Refining a small binder against a DUF4160 protein, one candidate at a time

The target is a DUF4160 domain-containing protein from Gemmatimonadota, and the binder is a minibinder of 94 residues. Everything said here about structure and binding was computed, not measured, so each effect is an inference and whether any of these designs really binds is unknown.

Target sequence: MVKVQDEGAFRVYVYSPPREHQPPHVHVECTRGGEVLIRLSDQDSPPSLWQNHHMNAPDAREALRIVEKHQLRFLEEWRKLHG

Starting binder: MSNIISLKISEETYKKAKELEEKYLKKSPKGEEAIKEVRKVFDADEELKEYAEKFSEKNPGFGESEDDAALDLRVMFDMFLVDYKNYKKRQKNS

A model of the two together, with the target as the first chain:
Amino acid sequence: MVKVQDEGAFRVYVYSPPREHQPPHVHVECTRGGEVLIRLSDQDSPPSLWQNHHMNAPDAREALRIVEKHQLRFLEEWRKLHG
Amino acid sequence: MSNIISLKISEETYKKAKELEEKYLKKSPKGEEAIKEVRKVFDADEELKEYAEKFSEKNPGFGESEDDAALDLRVMFDMFLVDYKNYKKRQKNS
Repeated sequence: MVKVQDEGAFRVYVYSPPREHQPPHVHVECTRGGEVLIRLSDQDSPPSLWQNHHMNAPDAREALRIVEKHQLRFLEEWRKLHG
Repeated sequence: MSNIISLKISEETYKKAKELEEKYLKKSPKGEEAIKEVRKVFDADEELKEYAEKFSEKNPGFGESEDDAALDLRVMFDMFLVDYKNYKKRQKNS
């Protein structure tokens, strides 16, 4: 996995390819606890929560905000690893 | 301390919410009109209204910022979809 962002309490990762096709996504961990998987869309569409592992709603909100701010770059990083 | 909201929500209500998400994310993903349509649905559907009330109880202060109102609604909506999937998994295993 590759860390693509470190912002406040949040760390964003792009994981190495699995053996099957998955939609583009990132993992976001919070120092307060929990992890969300956020599905990347495109520059005209917002990202969305895809899975939630014990992250509360306020922290998930900030995770979405971070991913939305950097979504195009995260898509580029994802394609570099999976492409 | 689970953040998952467990509610009895009909499959029909879930399908309506899923269709609304896809429609507005594709056509007006950040627009105020999409948010108004989502809010109308949550205010008119008794099952979704109950979910929103419980969500607010579990997340005091969530939605208090005018600048965050649209994002807060999206977060609640996404969490509803995740929570419903988890509820169905638990129901299958019981």

The modelled site on the target had two main parts. One was a helix carrying A57, P58, A60, R61, E62, L64, R65 and E68, which offered small greasy patches between charged side chains. The other was a strand running from S48 to N52, flanked by loop residues such as P46, P47 and H54.

The starting binder met this site mostly with its fourth helix and the loops before it. On the helix side of the site, the binder's F55 and F62 lay against the target's A57, and F62 also reached P58 and R61. The binder's D68 and D72 formed salt bridges with the target's R65 and R61, while L71 and V75 rested on the same stretch. On the strand side, the binder's D78 hydrogen-bonded to the backbone of L49, and M79 covered L49 and A57. The binder's R74 paired with E68 and hydrogen-bonded to the backbone of P47.

Each candidate below was built on the incumbent, meaning the best design so far. The starting binder was the first incumbent.

The first candidate combined G to K at position 31, D to L at position 68 and V to Q at position 82. It was through these edits together that the binder was modified, and its predicted affinity for the target fell. The start remained the incumbent. K31, in a loop, touched nothing steadily, as G31 had before it. Q82, on the fourth helix, gained contact with the target's Q51 and a hydrogen bond to the backbone of N52. L68 rested on R61, but the salt bridge from D68 to R65 was gone. A likely reason is that a greasy side chain cannot replace a negative charge beside a positive one.

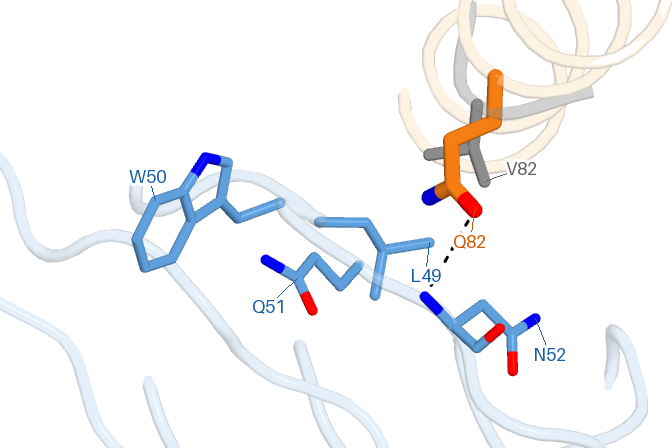
The edit V to Q at position 82 of the binder, with the old side chain in gray, the new one in orange and the target's L49, W50, Q51 and N52 in blue. Dashes in these pictures mark polar contacts in a single prediction; the discussion ignores those that don't recur across predictions.

The next candidate carried M to Q at position 1, D to F at position 78 and V to Q at position 82. Predicted binding affinity following these edits turned out roughly unchanged, so the incumbent stayed. F78 gave up the hydrogen bond that D78 had made to the backbone of L49, and spread over the target's L49, W50, Q51 and N52 instead. Broad aromatic contact may have made up for the lost polar one, though the three edits came together. Residue 1 made no steady contact before or after, and Q82 only grazed N52.

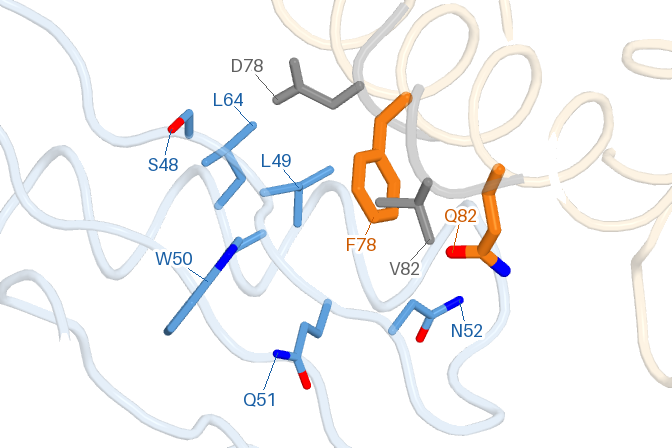
The edits D to F at position 78 and V to Q at position 82, with the target's S48, L49, W50, Q51, N52 and L64.

Then V to Q at position 82 was tried alone. The edit was predicted to weaken binding, and the incumbent was kept. V82 had made only light contact with the target's L49, W50 and N52. Q82 kept a light touch on W50 and N52 and lost L49. Perhaps a polar side chain that finds no firm partner is a poor trade for even a weak greasy contact.

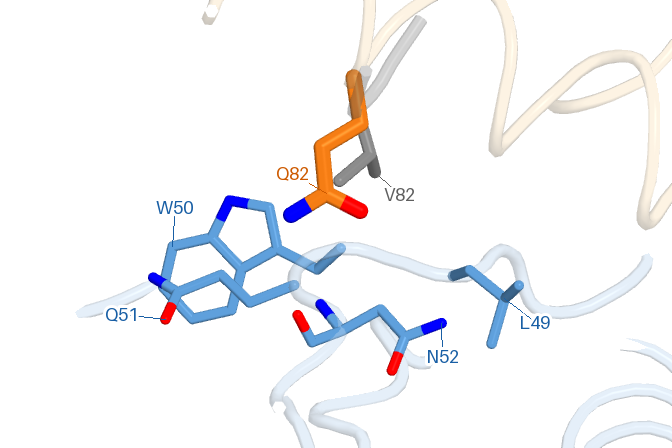
The edit V to Q at position 82 on its own, with the target's L49, W50, Q51 and N52.

Another candidate joined F to Y at position 55, L to Y at position 71 and V to Q at position 82. Per the model, binding after these edits, relative to the incumbent, moved sharply downward, and the candidate was dropped. Y71 looked busy: it covered the target's R61, L64, R65 and E68 and hydrogen-bonded to E68. Yet the whole binder shifted in the model, Y55 kept only a faint touch on A57, and F62 lost its contacts with A57, P58 and R61. The loss of that greasy contact probably outweighed what Y71 gained.

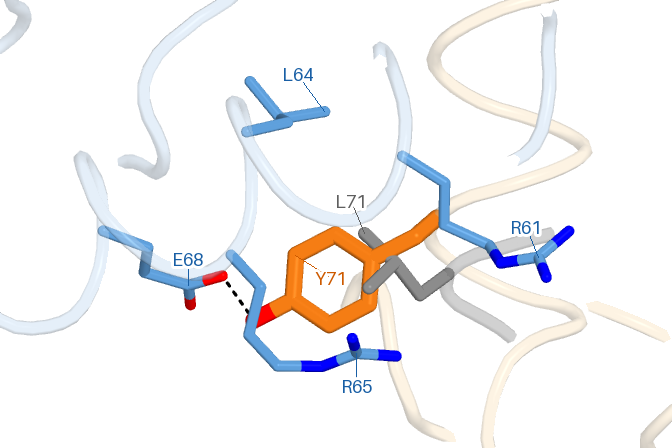
The edit L to Y at position 71, with the target's R61, L64, R65 and E68.

N to Q at position 3, N to I at position 59 and F to Y at position 62 came next, all in loops. With these edits in place, the binder was predicted to underperform the incumbent by a wide margin, and the incumbent stood. I59 settled more firmly on the target's A57 and P58 than N59 had, while Q3 lost a light touch on H54. Y62 made no steady contact at all, where F62 had covered A57, P58 and R61. The added hydroxyl may have suited this greasy spot badly, though the edits cannot be separated.

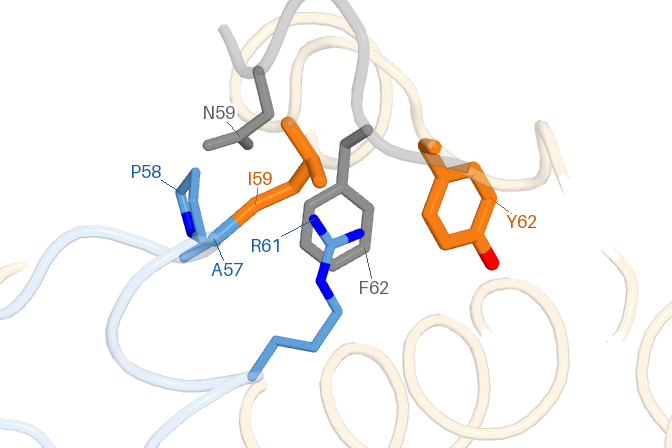
The edits N to I at position 59 and F to Y at position 62, with the target's A57, P58 and R61.

The following candidate held M to Q at position 1, A to Y at position 70 and V to Q at position 82. With these edits made, the binder was expected to bind the target better, and this candidate became the new incumbent. Q82 now lay against the target's Q51 and N52 and hydrogen-bonded to the backbone of N52. The binder's V75 gained L49, A57 and A60, while R74 lost P46, P47 and its salt bridge with E68. Y70 only grazed P46, and Q1 had no steady contact. Q82's polar partner may have helped here, but since Q82 alone had fared worse, the gain belongs to the combination.

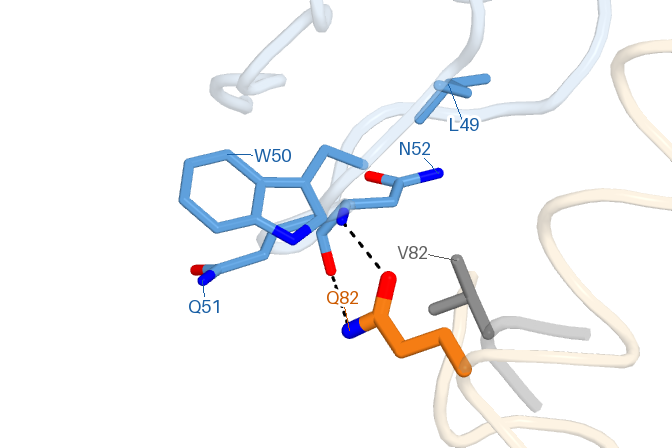
The edit V to Q at position 82 in this combination, with the target's L49, W50, Q51 and N52.

On this new incumbent, K to E at position 27, N to Q at position 59 and D to S at position 78 were combined. It was through these edits that the binder was modified, and its predicted affinity for the target fell, so the incumbent held. S78 kept the hydrogen bond to the backbone of L49 but lost contact with S48. Q59 added a hydrogen bond to the backbone of A57, and R74 recovered its contacts with P46, P47 and E68. Against that, V75 lost L49 and Q82 lost Q51. Residue 27 touched nothing steadily. The contacts pull both ways and do not settle the cause.

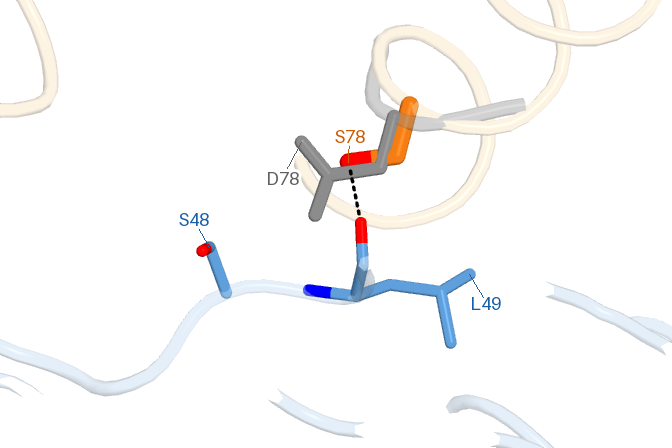
The edit D to S at position 78, with the target's S48 and L49.

Next, D to E at position 78 was tested alone. Predicted binding affinity following this edit turned out lower, and the incumbent was unchanged. E78 still rested on the target's L49, but the hydrogen bond to that residue's backbone disappeared, as did the contact with S48. Charge was the same in both, so the extra length of E was probably what fitted poorly.

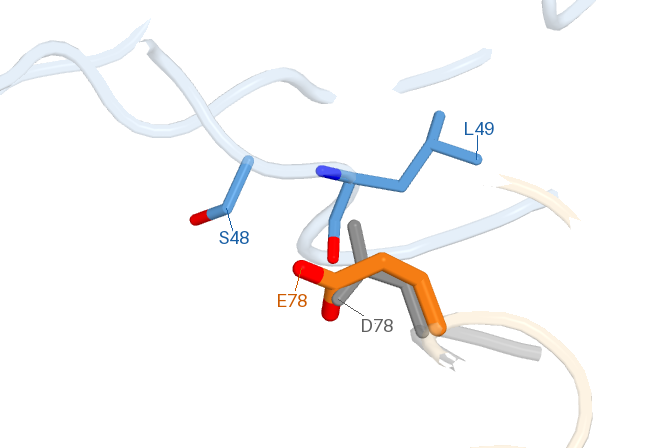
The edit D to E at position 78, with the target's S48 and L49.

That same edit then returned alongside L to V at position 25 and V to S at position 75. Together the three edits were predicted to weaken binding severely, and the incumbent stayed. The model could not settle on a placement for this binder, so there are no new contacts to read. V75 had touched the target's L49, A57, A60 and R61, and a small polar S could offer less greasy surface there. That may have contributed, but no single edit can be blamed.

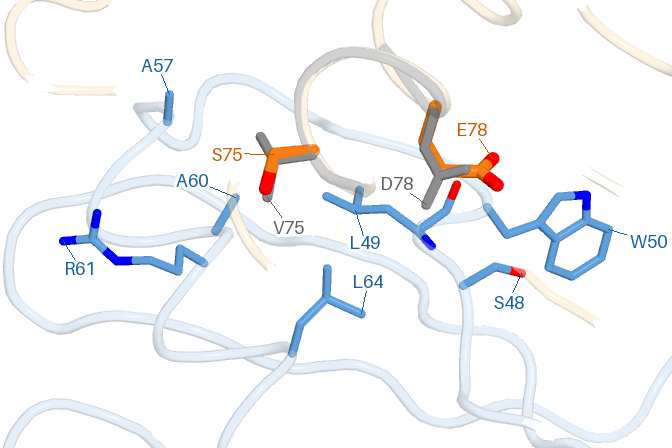
The edits V to S at position 75 and D to E at position 78, laid onto the earlier design's pose, with the target's S48, L49, W50, A57, A60, R61 and L64.

D to W at position 68 was another single edit. Per the model, binding after it, relative to the incumbent, moved far downward, and the edit was not kept. In the incumbent, D68 formed salt bridges with both R61 and R65 of the target. W68 still lay against both arginines but carried no charge to pair with them. The likely lesson is that contact area did not make up for the lost negative charge.

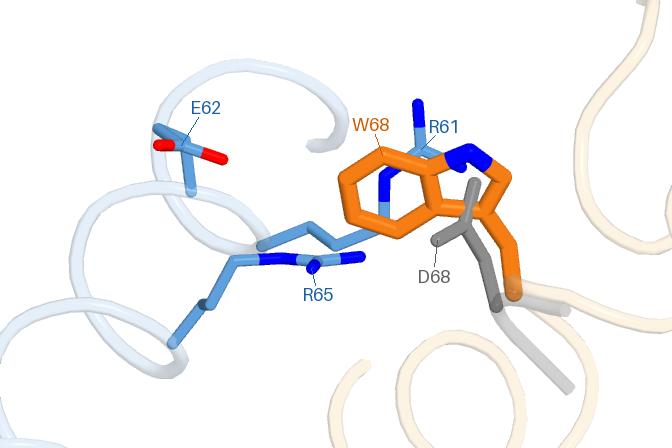
The edit D to W at position 68, with the target's R61, E62 and R65.

Another candidate brought F to L at position 62, D to H at position 72 and V to A at position 75. With these edits in place, the binder was predicted to underperform the incumbent badly, and it was set aside. No reliable placement emerged. The edits put three established contacts at risk: F62 on the target's A57, P58 and R61, the salt bridge from D72 to R61, and V75 on the helix and L49. Swapping D72's negative charge for H beside an arginine is one plausible cause among the three.

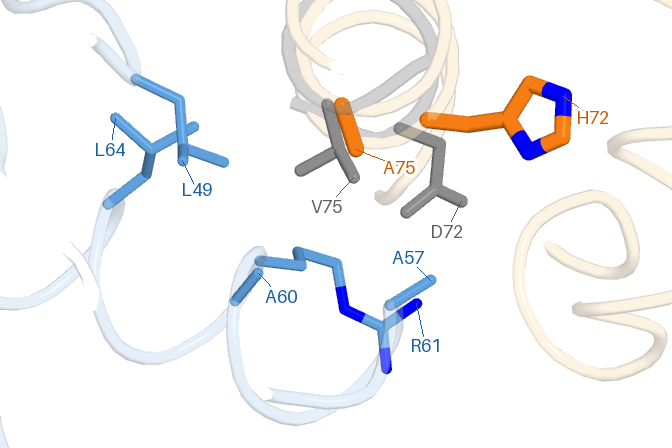
The edits D to H at position 72 and V to A at position 75, laid onto the earlier design's pose, with the target's L49, A57, A60, R61 and L64.

F to I at position 62, L to Q at position 71 and V to W at position 75 followed. With these edits made, the binder was expected to bind the target much worse, so the incumbent remained. Again the model gave no trustworthy arrangement. L71 had rested on the target's R61, L64 and R65, where a polar Q offers less greasy surface, and W75 was far bulkier than the V it replaced. Either change might have hurt, and the trial does not separate them.

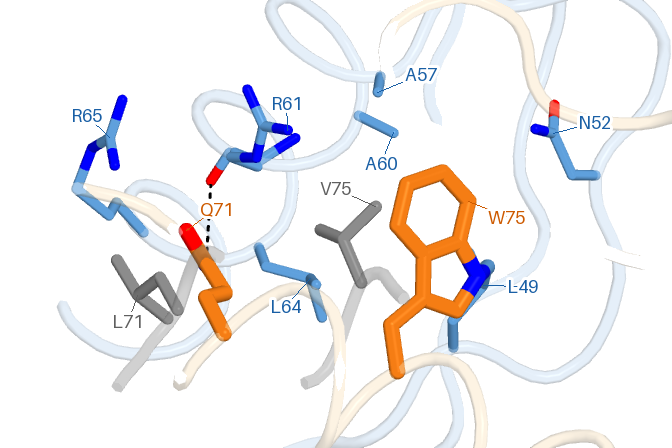
The edits L to Q at position 71 and V to W at position 75, with the target's L49, N52, A57, A60, R61, L64 and R65.

The candidate after that combined S to T at position 2, L to E at position 71 and Q to Y at position 82. It was through these edits that the binder was modified, and its predicted affinity for the target fell steeply. The incumbent stood, and the new binder's position was too uncertain to interpret. S2 had no steady contact to lose. E71 replaced a greasy side chain with a charged one, and Y82 replaced the Q that had bonded to the backbone of N52. Either loss could matter.

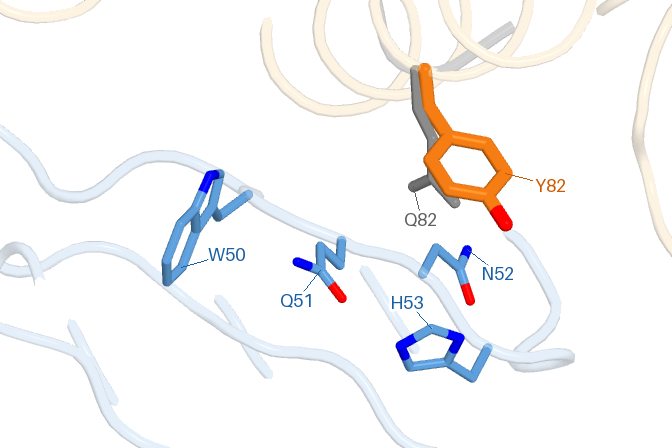
The edit Q to Y at position 82, laid onto the earlier design's pose, with the target's W50, Q51, N52 and H53.

L to M at position 25, K to R at position 26 and F to N at position 62 were then made together. Predicted binding affinity following these edits turned out far lower, and the incumbent was retained. N62 barely reached the target's R61 and lost A57 and P58. K26 had used its backbone to hydrogen-bond with S45; R26 lost that bond and sat near the target's R39, which has the same charge. M25 only grazed P46, as L25 had. R74 regained P47 and E68, but Q82 lost Q51 and its bond to N52. A polar N in place of F62 probably cost greasy contact, though it was not tested alone.

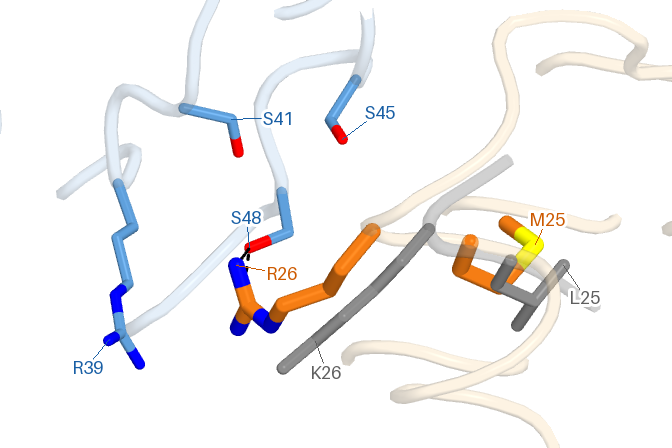
The edits L to M at position 25 and K to R at position 26, with the target's R39, S41, S45 and S48.

R to K at position 74 was tried alone. The edit was predicted to have almost no effect on binding, and the incumbent was kept. R74 had rested on the target's L64. K74 did the same, and added contact and a hydrogen bond with S48. Both side chains are long and positively charged, which may be why the swap mattered so little.

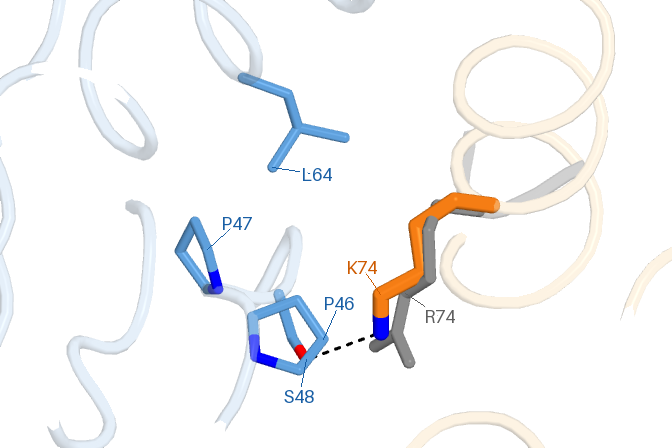
The edit R to K at position 74, with the target's P46, P47, S48 and L64.

Last came L to F at position 25, also alone. Per the model, binding after this edit, relative to the incumbent, moved upward, and the candidate was carried forward. F25, on the first helix, only brushed the target's S45 and P46, much as L25 had brushed P46. Elsewhere R74 regained its hydrogen bond to the backbone of P47, while V75 lost L49. These small changes do not clearly explain the gain.

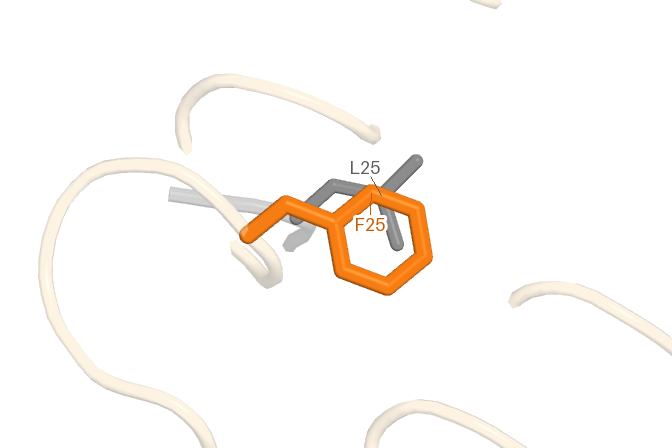
The edit L to F at position 25, where no target residue lies close enough to be drawn.

That candidate was the best overall, and it was predicted to bind better than the start. It differed from the starting binder by Q at position 1, F at position 25, Y at position 70 and Q at position 82.

Final binder: QSNIISLKISEETYKKAKELEEKYFKKSPKGEEAIKEVRKVFDADEELKEYAEKFSEKNPGFGESEDDAYLDLRVMFDMFLQDYKNYKKRQKNS

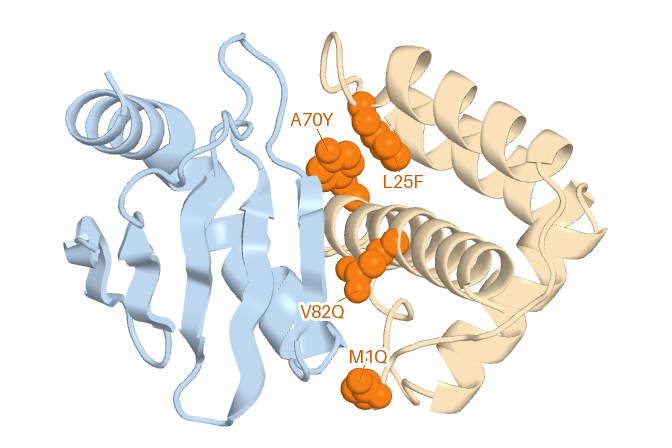
The whole final complex, with the target in pale blue, the binder in pale orange and the side chains that differ from the start as orange spheres.

Taken together, the predictions favor a binder that answers the target's R61 and R65 with negative charge. Position 68 is the clearest case: W there, tested alone, was strongly unfavorable, and L did no better in a combination. D72 also pairs with R61, though its one replacement, H, was tested only in company.

Beside the target's A57, P58 and R61, the predictions favor keeping F at position 62. Y, L, I and N all appeared in candidates that fell far behind, but always with other edits. Greasy side chains at 55, 71 and 75 have similar, equally tentative support. The Y at 71 is a warning that new local contacts can accompany a worse overall fit.

Along the strand, a short D at position 78 suits the backbone of L49. E alone was worse, S came in a losing combination, and F broke even only in company. Position 74 tolerated either long positive side chain. Q at position 82 paid off only in combination, with its bond to N52 in place, and F at position 25 helped for reasons the contacts leave open. What to avoid, on this evidence, is removing the negative charge near the arginines, and, more tentatively, putting polar groups where the binder's greasy side chains meet the helix.